Designing a nanobody against Nitratidesulfovibrio TonB

How does a binder hold a surface made largely of glycine-rich loop, with few side chains to grip? This site on the energy transducer TonB from Nitratidesulfovibrio sets such a loop beside strands bearing aromatic, aliphatic and polar groups. Nothing here is measured: structures and outcomes alike come from a model's prediction of the interface.

Target sequence: AAQPGTQWGGPAGVPGVGAQGTGAPGGAGPFGYAVHDVDVRPAVRRRVAPEYPDPARRTGTQGRVVLRLLVDENGHARHVSVLEATPDGIFDQCALDAVTRWSFTPGRRDGKAVPTWVHLPLRFDLTNR

Starting nanobody: QVQLQESGGGLVQAGGSLRLSCAASGSTSNILYMGWYRQAPGKEREFVAAIDSDGSTWYADSVKGRFTISRDNAKNTVYLQMNSLKPEDTAVYYCAVLTLNRVGEPYWGQGTQVTVSS

Numbering is sequential along each chain and follows no antibody scheme. At the start, binder Y33, Y37, A50, A96, L98 and P106 surround target F31, while binder Y33, F47, A50 and W58 meet target P30. CDR1 and CDR3 also reach target R68, H79 and W117. Each variant is built on the best design so far, the incumbent, and compared with it.

The variant with Y33->D and G104->S ranks far worse. Binder Y33 lies against target P30 and F31 and hydrogen bonds to H79, whereas binder G104 only grazes the target. The variant cannot be placed reliably, but a short, charged aspartate is plausibly a poor substitute for a ring beside nonpolar residues. The serine's share is unknown.

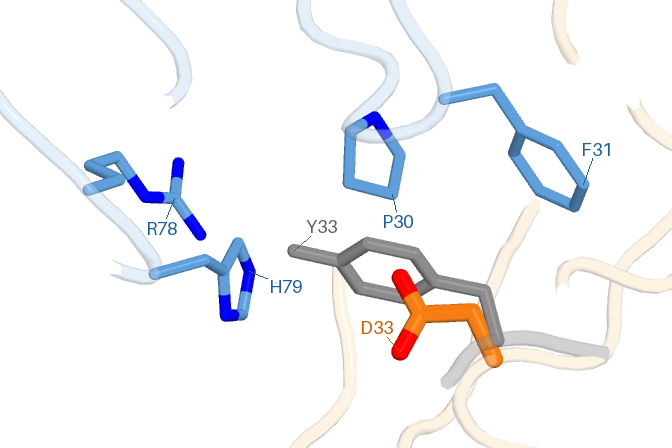
Binder Y33->D near target P30, F31 and H79, laid onto the earlier pose, with the old side chain gray, the new one orange and target residues blue. Dashes in these pictures mark polar contacts in a single prediction; the text follows the consensus of the predictions, so the two can differ.

With Y33->H and L100->I, predicted affinity decreases. In the incumbent, binder L100 rests against target R68 and hydrogen bonds to it through the backbone. The new binding geometry is uncertain. Histidine's smaller, more polar ring may cover target P30 and F31 less well, or isoleucine's branching may disturb the fit at R68.

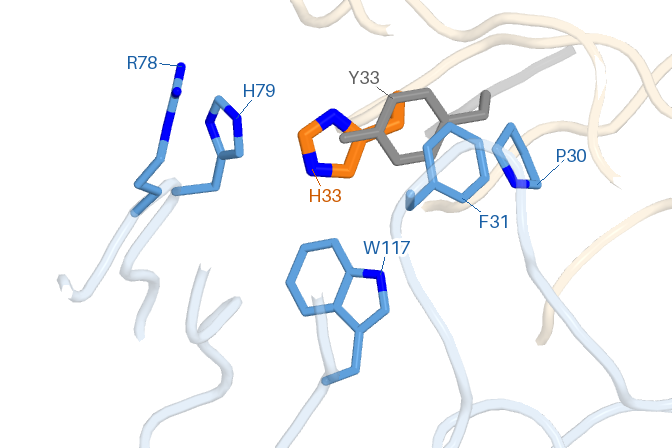
Binder Y33->H with target P30, F31, H79 and W117.

Swapping A96->E and L98->F is predicted to diminish binding greatly. Both original residues touch target F31, and the leucine also reaches target W117. No dependable structure emerges, though a buried charge or extra bulk next to F31 would be a likely liability. The starting design remains the incumbent.

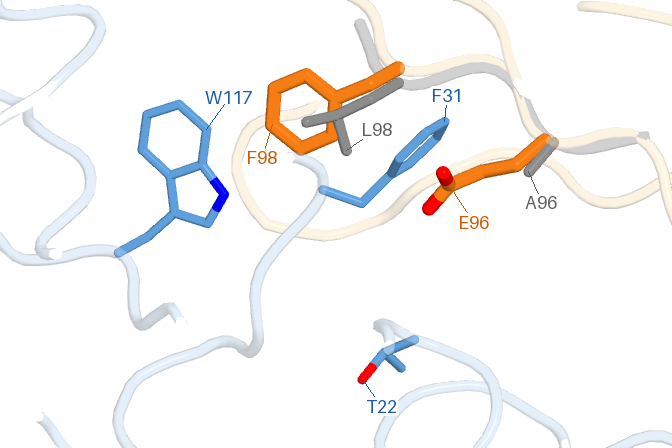
Binder A96->E and L98->F on the earlier pose, with target T22, F31 and W117.

With L32->I and Y33->F, the modelled interface improves greatly. Binder I32 keeps the contact with target W117. Binder F33 gives up the hydrogen bond to target H79 but sits against P30, F31, L70 and H79, a largely nonpolar patch that may suit a ring without a hydroxyl. The nanobody shifts, so that its D52 now hydrogen bonds to target H79 and its L100 reaches target W117. Neither swap can be credited alone, and both are carried forward.

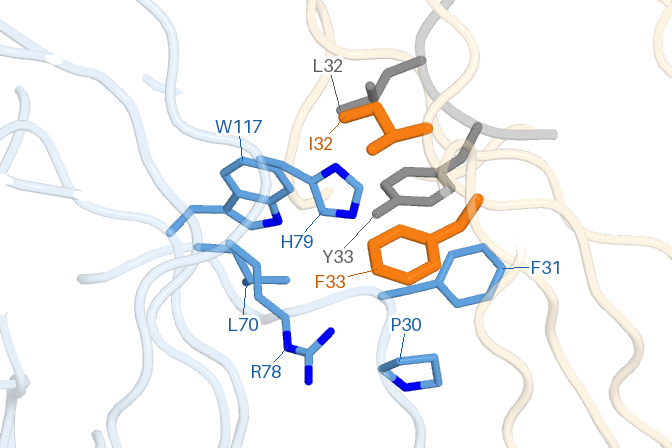
Binder L32->I and Y33->F with target P30, F31, L70, H79 and W117.

The pair T99->V and G104->P is predicted to boost binding. Binder position 99 has no lasting target contact before or after. Where G104 only brushes the surface, P104 settles against target V17, A34 and W117. Proline adds nonpolar surface and may also stiffen CDR3 in a useful shape. As the pose moves, binder D54 gains a salt bridge to target R78 and binder L100 leaves target W117. This variant becomes the incumbent.

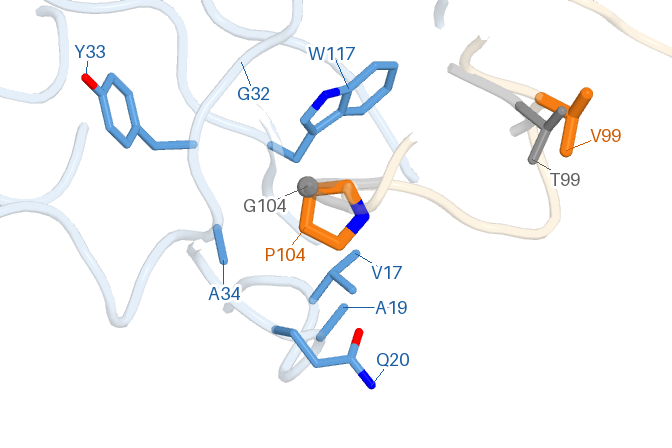
Binder T99->V and G104->P with target V17, A34 and W117.

Predicted affinity increases with L100->E and E105->S. Binder E100 retains the backbone hydrogen bond to target R68, and adds a salt bridge to that arginine and a hydrogen bond to target S81, so a carboxylate appears well matched here. Binder position 105 trades contact with target Q20 for contact with V14, including a hydrogen bond to its backbone. The salt bridge from binder D54 is lost. Both swaps join the incumbent.

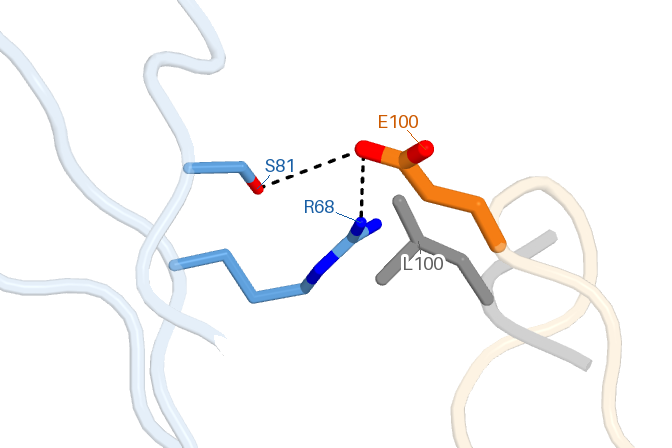
Binder L100->E with target R68 and S81.

After A96->V and R102->P, the modelled interface deteriorates sharply. Binder V96 still touches target F31, and binder P102 gains a backbone hydrogen bond to target R68, where the arginine it replaces only skims V14. However, the pose shifts: binder E100 loses its own backbone bond to R68, and binder V103 and P104 leave target W117 and A34, respectively. Either extra bulk or a new backbone constraint could be displacing CDR3.

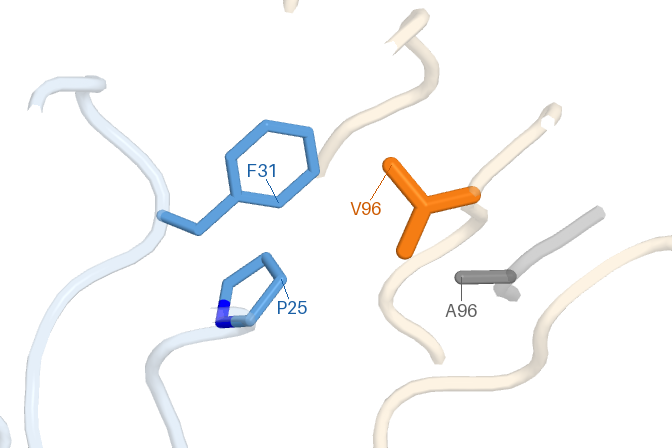
Binder A96->V with target P25 and F31.

The variant carrying D52->E and S105->G ranks far worse. In the incumbent, binder D52 hydrogen bonds to target H79, and binder S105 to the backbone of target V14. The variant's placement is unresolved, but the longer glutamate may overshoot the histidine, and glycine has no side chain to offer the target loop.

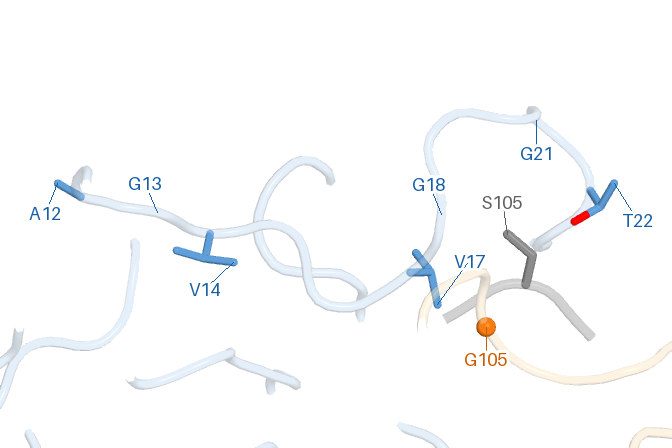
Binder S105->G with target A12, G13, V14 and nearby residues.

Making F33->Y and S105->D decreases predicted affinity. Binder Y33 keeps the ring's contacts and hydrogen bonds to target H79 and the P30 backbone. Yet in the shifted pose binder D52 loses H79, binder E100 loses its bond to target S81, and binder D105 meets target G21 instead of V14. The hydroxyl may compete with D52 for the histidine, although the new aspartate could equally be responsible. New hydrogen bonds have to be weighed against those that disappear.

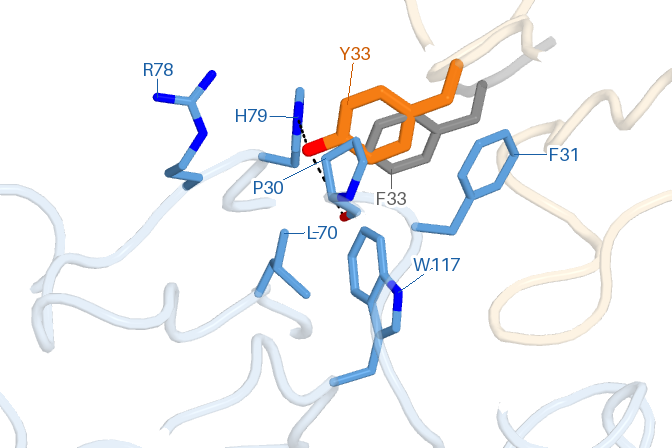
Binder F33->Y with target P30, F31, L70 and H79.

Together, E100->L and P104->K are predicted to diminish binding severely. Binder P104 by now nestles against target P11, G13, A34 and W117. There is no trustworthy model of the new contacts, but leucine cannot form the salt bridge to target R68, and lysine brings a flexible, charged chain to a mostly nonpolar spot.

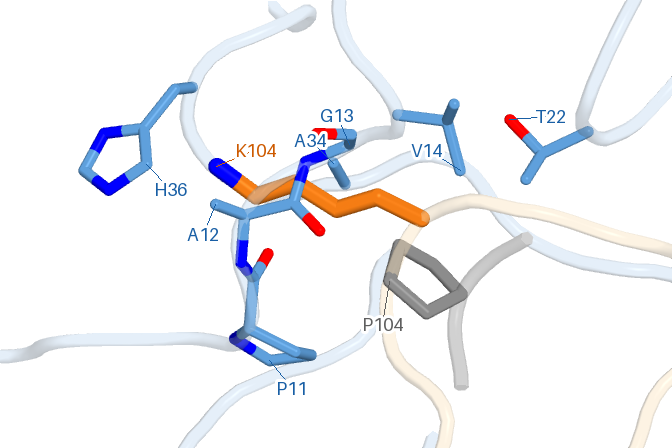
Binder P104->K on the earlier pose, with target P11, G13, V14 and A34.

With A50->L and P104->V, the design ranks far worse. Binder A50 sits against target P30, where leucine may not fit. Valine keeps binder position 104 nonpolar but lacks proline's backbone constraint. Both explanations are tentative, since the variant has no well-defined binding mode.

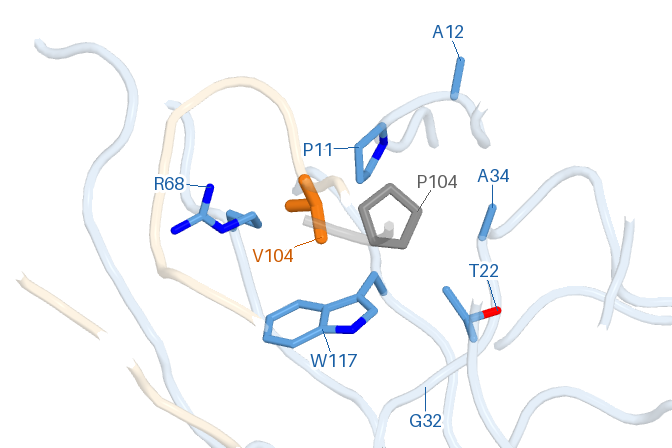
Binder P104->V on the earlier pose, with target P11, A34, R68 and W117.

The swaps L98->V and P104->M make the modelled interface deteriorate markedly. The shorter binder V98 keeps target F31 but no longer reaches W117. Binder M104 retains target A34 and W117 while exchanging P11 and G13 for V14, P15 and G16. The nanobody moves, and its P106 comes off target F31. Methionine's contacts apparently do not offset looser packing around the target's aromatic rings.

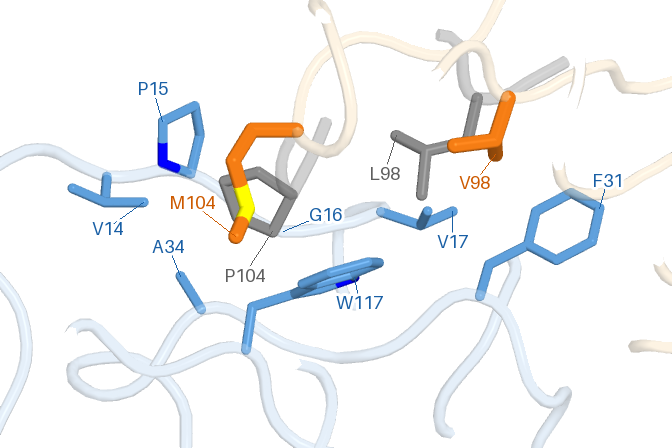
Binder L98->V and P104->M with target V14, P15, F31, A34 and W117.

For P104->D with P106->V, predicted affinity decreases steeply. Binder V106 touches target F31 as the proline does, but D104 makes no stable contact. In the altered pose, binder V103 loses target R68 and W117, and binder E100 loses its backbone bond to R68. This suggests that one or both prolines help position their CDR3 neighbours.

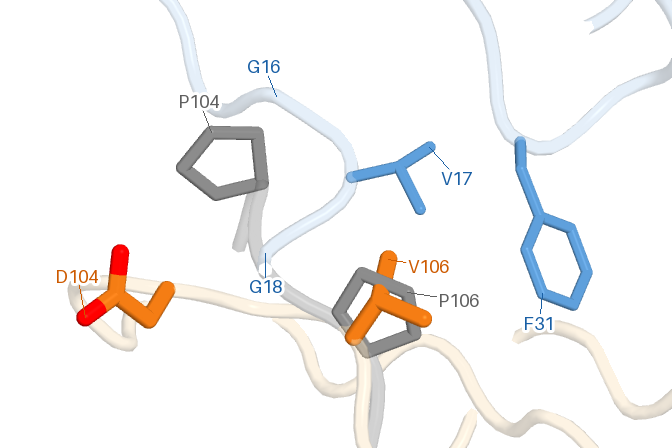
Binder P104->D and P106->V with target G16, V17, G18 and F31, the old binder laid onto the new pose.

Combining A50->T and A96->W is predicted to diminish binding strongly. These binder alanines touch target P30 and F31, respectively. The new complex is too uncertain to read, but tryptophan in particular probably needs more room than a methyl group's site allows.

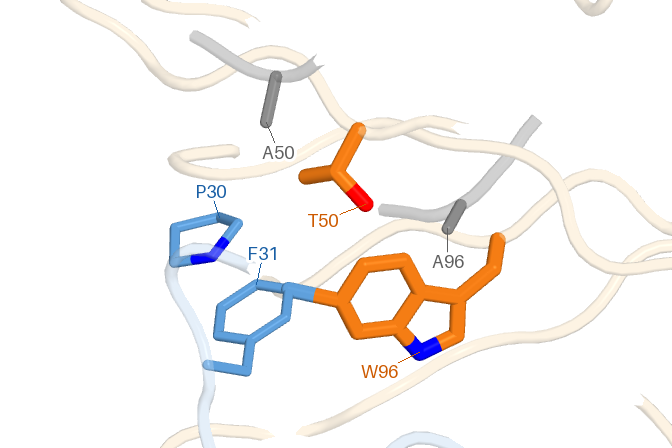
Binder A50->T and A96->W with target P30 and F31.

The variant with A50->V and S53->R ranks far worse. Binder S53 makes only glancing contact with target H79, and no reliable contacts are available to explain the result. Crowding at target P30 would fit every larger residue tried at binder position 50, though the arginine may also contribute.

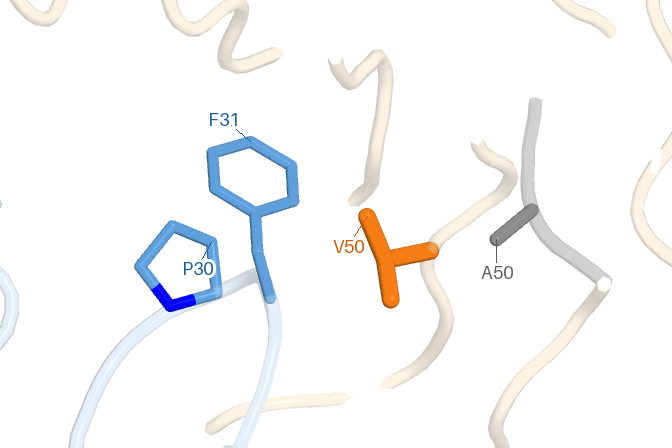
Binder A50->V with target P30 and F31.

The best design overall carries L32->I, Y33->F, T99->V, L100->E, G104->P and E105->S. It ranks far better than the start, and its interface is predicted with confidence.

Final sequence: QVQLQESGGGLVQAGGSLRLSCAASGSTSNIIFMGWYRQAPGKEREFVAAIDSDGSTWYADSVKGRFTISRDNAKNTVYLQMNSLKPEDTAVYYCAVLVENRVPSPYWGQGTQVTVSS

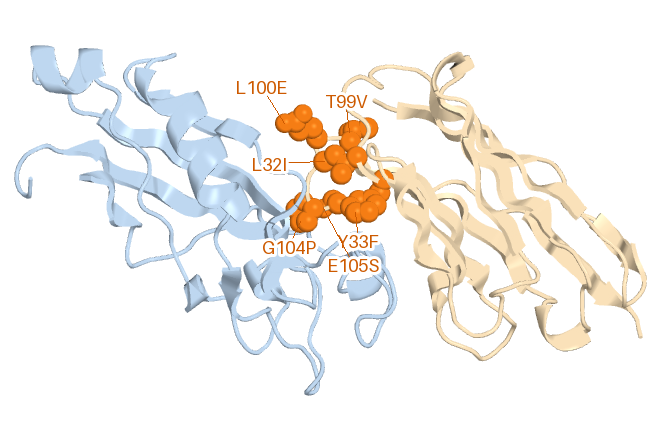
The whole final complex, with the target pale blue, the binder pale orange and side chains that differ from the start as orange spheres.

The predictions favor a close nonpolar fit around target P30, F31 and W117. On the binder, that means phenylalanine at 33, aliphatic side chains at 32, 98 and 103, small alanines at 50 and 96, and prolines at 104 and 106, supported by the aromatic Y37, F47 and W58. Around this core they favor polar groups with specific partners: binder D52 for target H79, binder E100 for target R68 and S81, and binder S105 for the target V14 backbone.

The predictions argue against enlarging binder positions 50 or 96, putting charge beside target F31, replacing binder L98 or P104, and disturbing those polar pairings. Because every swap is tested alongside another, these preferences for individual positions remain inferences.